Student: The target is an acyl carrier protein from Bacteroidota: MDNKKLKETIISVVEDFFEDELEIEFDKSVTDCKLFGGDGPLDSMSLVTLLVNLEEVIEDEFNISLVLANEKAMSRRTSPFSRLNYLIDFILEEIQNSNEK

The starting binder is a nanobody, numbered sequentially along its chain: QVQLVESGGALVQPGGSLRLSCAASGFTVSDRTMRWYRQAPGKEREWVAGMLRDIGHRSYEDSVKGRFTISRDDARNTVYLQMNSLKPEDTAVYYCNVRRLGDYWGQGTQVTVSS

Co-folded model of the target and the binder:
Amino acid sequence: MDNKKLKETIISVVEDFFEDELEIEFDKSVTDCKLFGGDGPLDSMSLVTLLVNLEEVIEDEFNISLVLANEKAMSRRTSPFSRLNYLIDFILEEIQNSNEK
Amino acid sequence: QVQLVESGGALVQPGGSLRLSCAASGFTVSDRTMRWYRQAPGKEREWVAGMLRDIGHRSYEDSVKGRFTISRDDARNTVYLQMNSLKPEDTAVYYCNVRRLGDYWGQGTQVTVSS
Repeated sequence: MDNKKLKETIISVVEDFFEDELEIEFDKSVTDCKLFGGDGPLDSMSLVTLLVNLEEVIEDEFNISLVLANEKAMSRRTSPFSRLNYLIDFILEEIQNSNEK
Repeated sequence: QVQLVESGGALVQPGGSLRLSCAASGFTVSDRTMRWYRQAPGKEREWVAGMLRDIGHRSYEDSVKGRFTISRDDARNTVYLQMNSLKPEDTAVYYCNVRRLGDYWGQGTQVTVSS
């Protein structure tokens, strides 16, 4: 698994989502940006839409099936979806866990 | 009823260009993730390119990045694959695909890259 390629893919999808769906300019050189919660730009519906978009691209480019929008992740008090770098780390972790099954 | 019809395949010389078309009926192409696959003789079908529903994010298999471009024309309900700098290894039957309505495929269009 090429983690650098995965990070670049995730950032590219988030960039398109910010620009096309949210109409917010995205600085792809900054991975410590807010996503969901607090004063982040995503609400619950836009977060789920982003996660589904990521699942589809990751399946196509990496041939890995993931479910990112699940009840376990949504119920955590420390959300992995609050910042882009947390989301990237969460996806890497989920991919590693699915490979060990 | 869902239907996908590919066209535009031809014999071309290495370095040439082609544009494939996938005319869709029974659904709106912007509402679904659309994909191109190809199958060379004696090989398994492989994913080539995809375009996400709604936001239209485009993704490509590594060997075609920078050479192929997926696009869509919502008014004509059609998806395209622009193929530039074609190589003999691009020779294959190219298929258009949509999921989540069932797994639907077109009949395929033959692309042959040969001198």

How does it sit?

Tutor: All structures and binding effects here are predicted, not measured. The binder lies against an acidic, helical surface. Its CDR2 residues L52, I55 and H57 cover a patch including target V13, F17 and V57. Binder R35 in CDR1 and R99 and R100 in CDR3 form salt bridges, while framework W47 rests against target D60 and E61.

Student: What about a step with R to N at position 35, L to I at 52 and R to W at 100?

Tutor: Binder R35 pairs with target D60, R100 pairs with target E56, and L52 touches target N53, E56 and V57. The variant ranks far worse, with no reliable placement. Losing salt bridges may hurt, but the substitutions cannot be judged separately.

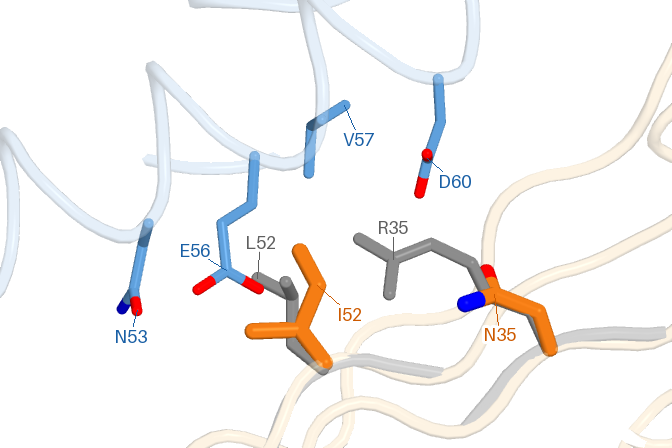
L to I at 52 and R to N at 35 are overlaid on the earlier pose near target E56 and D60, with old side chains gray, new ones orange and target residues blue. The close-ups each come from a single predicted structure, whose polar contacts are dashed; some don't hold up in repeat predictions, and the text doesn't count them.

Student: And L to S at position 52 alone?

Tutor: Replacing the leucine against target N53, E56 and V57 is predicted to impair binding. The pose becomes uncertain; serine is probably too small to cover that surface.

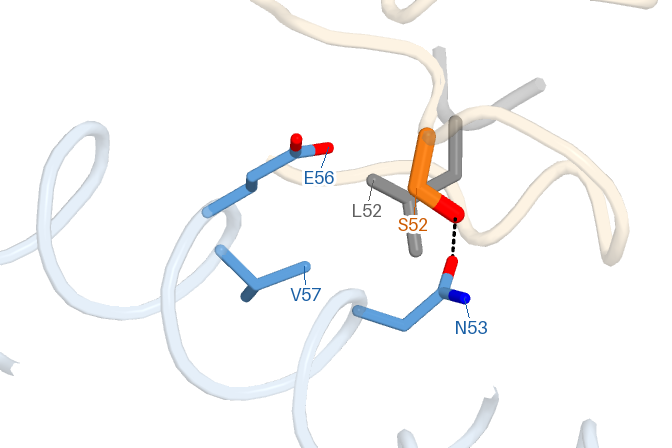
L to S at 52 is shown with target N53, E56 and V57.

Student: What about S to K at position 30, L to Y at 52 and H to Y at 57?

Tutor: Binder S30 has no stable contact, L52 covers that same surface, and H57 touches target S12, V13 and V57 while hydrogen bonding to D16. This step ranks better and becomes the reference, the design that substitutions build on and are compared with.

Binder Y52 lies against target E56, V57 and D60, hydrogen bonding to D60. Binder Y57 keeps the histidine's packing, has a backbone hydrogen bond with target D16, and hydrogen bonds to target E61. Binder G56 gains a backbone hydrogen bond with target D20, while K30 stays free. The tyrosines plausibly help by combining broad rings with hydroxyls that reach carboxylates, though neither is isolated here.

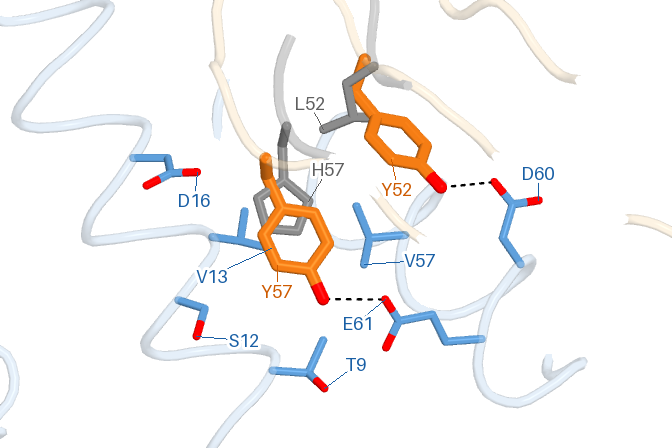
H to Y at 57 and L to Y at 52 appear with target V13, D16, V57, D60 and E61.

Student: How does R to K at position 58 fare?

Tutor: This CDR2 arginine has no lasting target contact, yet predicted affinity is lower with lysine. Lysine makes none either, but packing is lost between binder I55 and target D16, and between binder Y57 and target E61, suggesting an indirect effect on the loop.

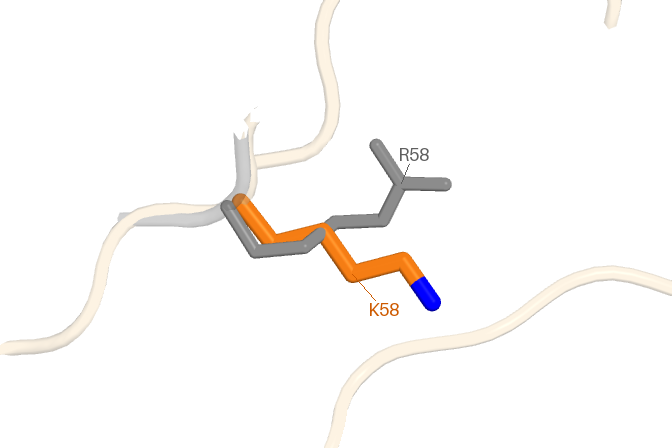
R to K at 58 is shown with no target residue close enough to draw.

Student: And D to S at position 54?

Tutor: Binder D54, in CDR2, touches the similarly charged target E21. The substitution is predicted to be strongly deleterious, and no convincing pose emerges. The contacts do not explain this, since removing repulsion would ordinarily help.

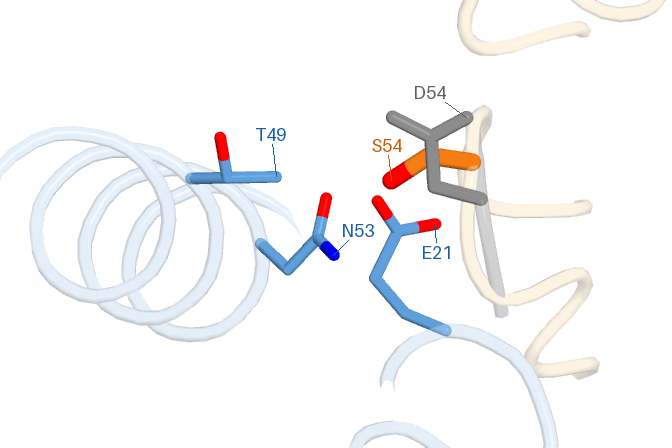
D to S at 54 is overlaid on the earlier pose near target E21, T49 and N53.

Student: What about D to E at position 54, Y to F at 57 and R to K at 100?

Tutor: Binder D54 neighbors target E21, Y57 bonds to target D16 and E61, and R100 pairs with target E56. The result is a much poorer predicted binder that cannot be placed reliably. Phenylalanine lacks the hydroxyl for target E61, but any of the three could contribute.

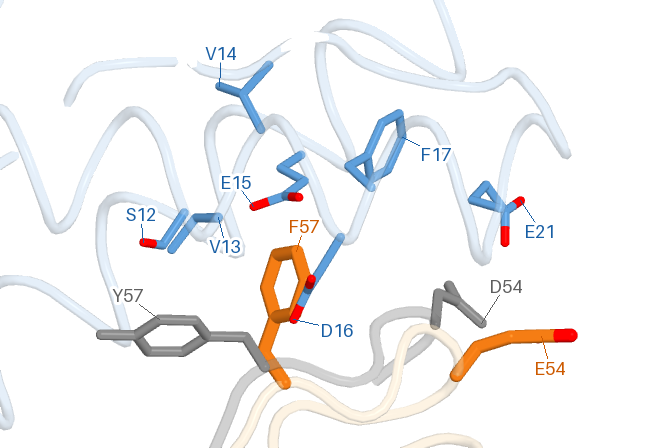
Y to F at 57 and D to E at 54 are overlaid on the earlier pose near target V13, D16 and E21.

Student: And Y to K at position 57 with S to D at 59?

Tutor: Both original CDR2 residues hydrogen bond to target E61. Predicted affinity is far lower, and the pose is unresolved. Lysine gives up the ring's packing, and aspartate may repel target E61.

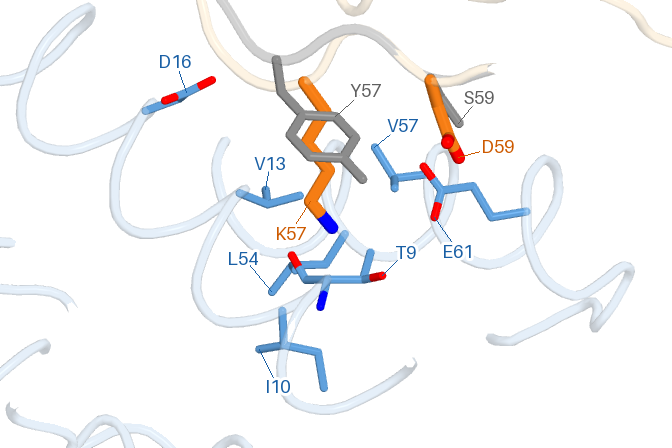
Y to K at 57 and S to D at 59 are overlaid on the earlier pose near target V13, V57 and E61.

Student: What follows from K to S at position 30, D to V at 54 and R to K at 100?

Tutor: Binder K30 has no steady partner, D54 touches target E21, and R100 pairs with target E56. This step ranks far worse. Without a dependable pose, the cause remains unclear.

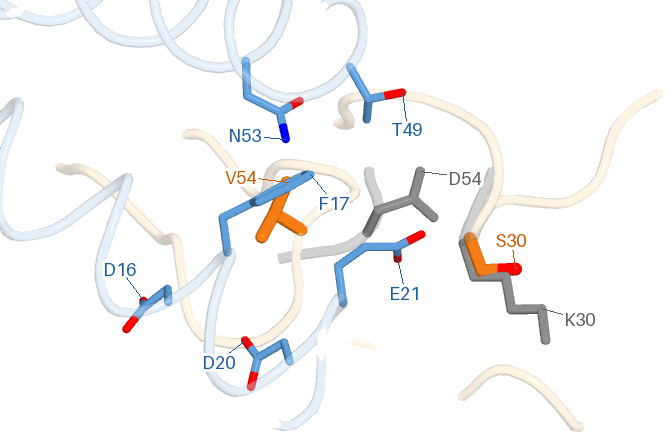
D to V at 54 and K to S at 30 are overlaid on the earlier pose, with target D20, E21 and T49.

Student: What about just Y to F at position 52?

Tutor: Binder Y52 contacts target E56 and V57 and hydrogen bonds to D60. The substitution is predicted to impair binding greatly. Phenylalanine retains target E56 and V57 but loses D60, and binder I55 loses target D16. Since only the hydroxyl is removed, its hydrogen bond probably matters considerably.

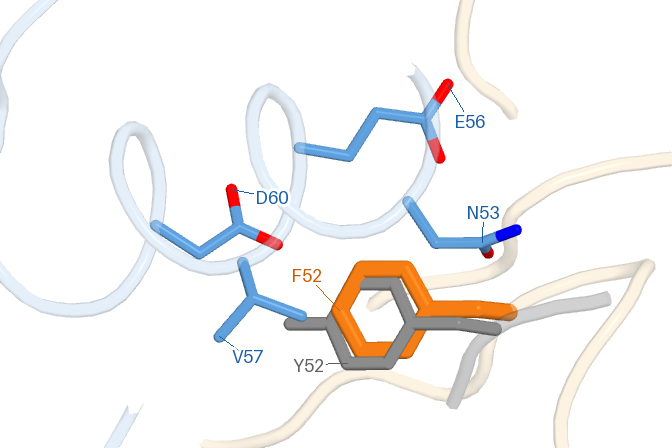
Y to F at 52 is shown with target E56, V57 and D60.

Student: And R to D at position 100?

Tutor: Binder R100 has a salt bridge with target E56. Reversing its charge is predicted to be beneficial, and D100 joins the reference. The aspartate sits near the like charge of target E56, but binder R53 now forms a salt bridge to that glutamate. Perhaps removing a competing arginine lets R53 take over.

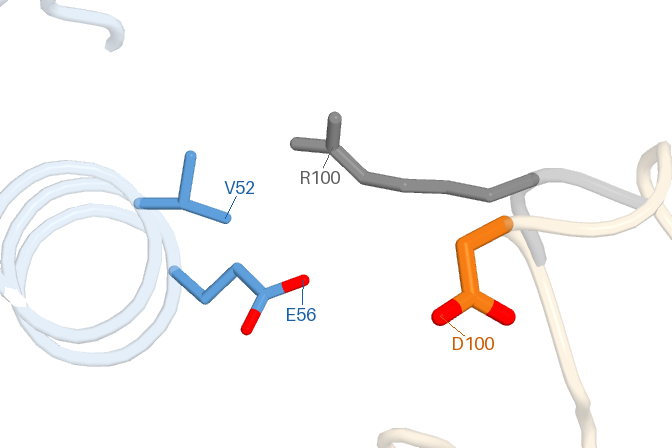
R to D at 100 appears with target V52 and E56.

Student: What about G to D at position 56, Y to S at 57 and R to Y at 99?

Tutor: Binder G56 has a backbone hydrogen bond with target D20, Y57 covers target V13 and V57, and R99 only grazes target E59. The variant ranks far worse and lacks a trustworthy pose. An acid beside target D20 and the missing ring at binder position 57 are both plausible causes.

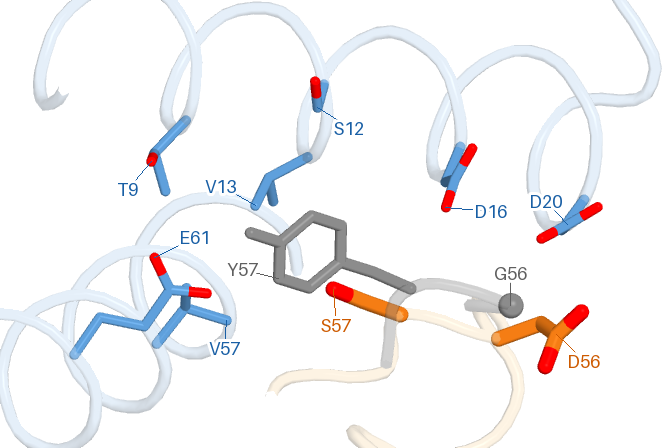
Y to S at 57 and G to D at 56 are overlaid on the earlier pose near target V13, D16, D20 and E61.

Student: And K to S at position 30 with Y to K at 52?

Tutor: Binder K30 remains free, while Y52 lies on target E56, V57 and D60. The pair is predicted to be highly deleterious, leaving the placement uncertain. A positive charge seemingly cannot replace tyrosine even among acids, although position 30 could contribute.

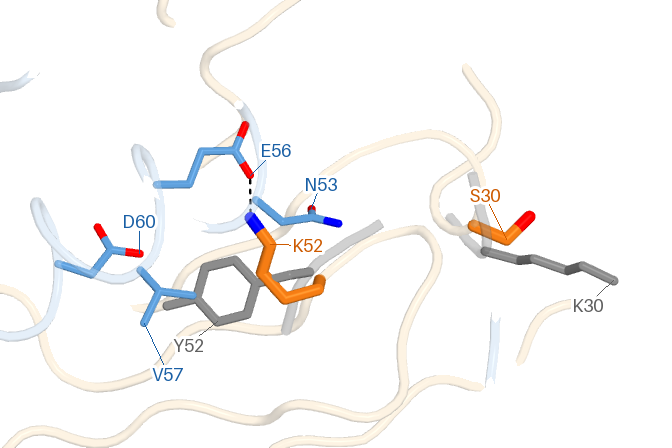
Y to K at 52 and K to S at 30 are shown with target E56, V57 and D60.

Student: How about Y to F at position 52, S to T at 59 and R to H at 99?

Tutor: Binder Y52 and S59 hydrogen bond to target D60 and E61 respectively, and R99 brushes target E59. This is a far poorer predicted binder, with no settled pose. That fits the earlier cost of removing the Y52 hydroxyl, leaving the other effects unknown.

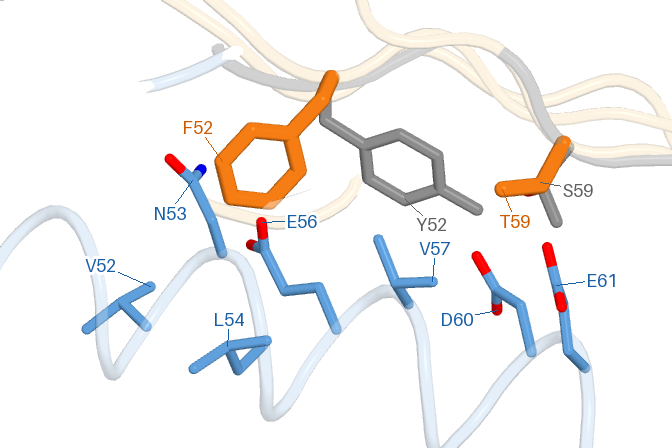
Y to F at 52 and S to T at 59 are overlaid on the earlier pose near target V57, D60 and E61.

Student: What about D to F at position 54 with G to N at 56?

Tutor: Binder D54 now touches target T49, still near E21, and G56 has its backbone bond with target D20. Predicted affinity is higher, so both substitutions enter the reference. Binder F54 rests on target T49, while N56 keeps the backbone bond and adds packing and another hydrogen bond to target D20. Phenylalanine may relieve repulsion while supplying bulk that serine lacks, but this step cannot divide the credit.

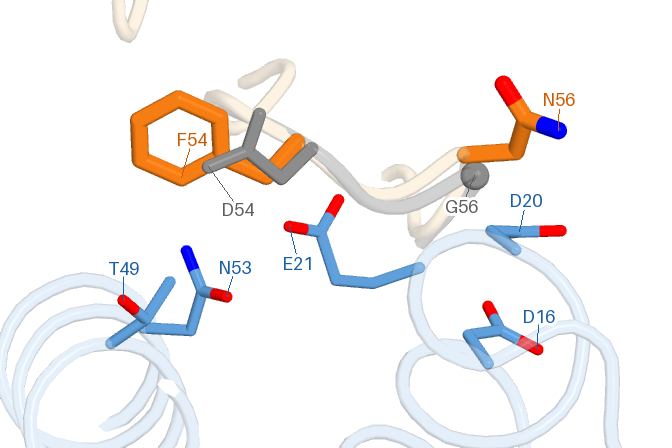
D to F at 54 and G to N at 56 appear with target D20, E21 and T49.

Student: And N to G at position 56 with G to Y at 102?

Tutor: Binder N56 engages target D20, while G102 in CDR3 has no regular contact. The step is predicted to be roughly neutral, so the reference stays. Glycine keeps only the backbone bond, and Y102 finds no partner. The asparagine's extra contacts therefore seem dispensable, unless the tyrosine compensates indirectly.

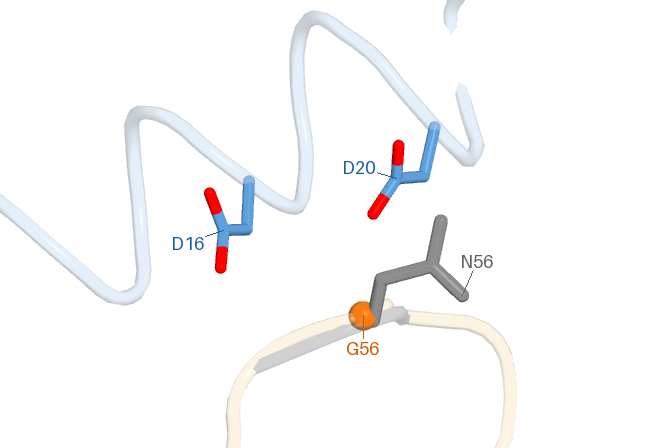
N to G at 56 is shown with target D16 and D20.

Student: What does R to K at position 58 do in this reference?

Tutor: Binder R58 still has no lasting contact. The variant ranks about the same and is not kept. Lysine gains no partner, and binder Y57 loses its backbone bond with target D16. The earlier penalty apparently depends on the surrounding sequence.

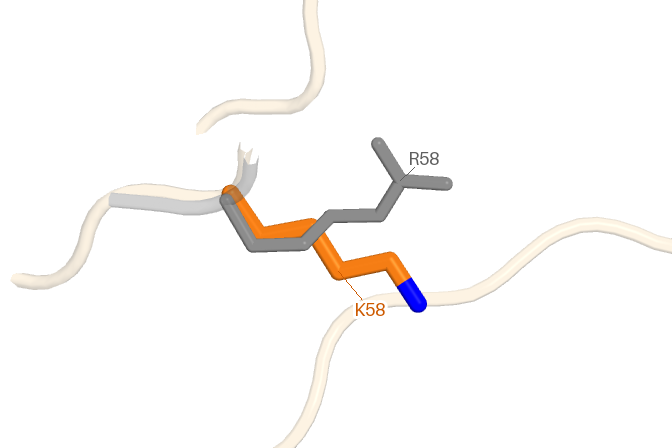
R to K at 58 appears without any target residue in drawing range.

Student: Which design ranks best overall?

Tutor: The one carrying K30, Y52, F54, N56, Y57 and D100 ranks far better than the start and has a confidently predicted interface: QVQLVESGGALVQPGGSLRLSCAASGFTVKDRTMRWYRQAPGKEREWVAGMYRFINYRSYEDSVKGRFTISRDDARNTVYLQMNSLKPEDTAVYYCNVRDLGDYWGQGTQVTVSS

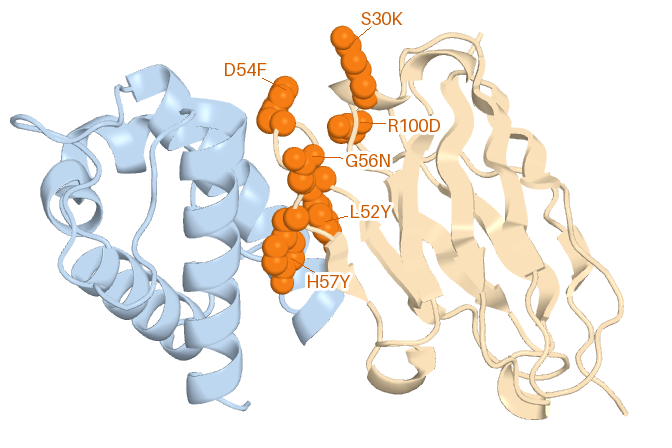
The whole final complex shows the target in pale blue and the binder in pale orange, with side chains that differ from the start as orange spheres.

Student: So what does this target want from a binder?

Tutor: The predictions favor a CDR2 that covers exposed nonpolar surface and hydrogen bonds to the surrounding acids. The clearest case is tyrosine at binder position 52, reaching target D60. Tyrosine at 57, spanning target V13, V57 and E61, and phenylalanine at 54, on target T49, are also favored, though only in combined substitutions. Binder position 56 appears to accept glycine or asparagine.

Around them, the modelled interface retains binder R35, W47 and S59 at target D60 and E61, and binder I55 on target F17. Binder R53 pairs with target E56 when position 100 is aspartate, so more positive charge is not automatically better on this acidic surface.

The predictions argue against removing the ring or hydroxyl at binder position 52, against serine at 54 and, less certainly, against replacing Y57 or placing acids at 56 and 59, which face target carboxylates.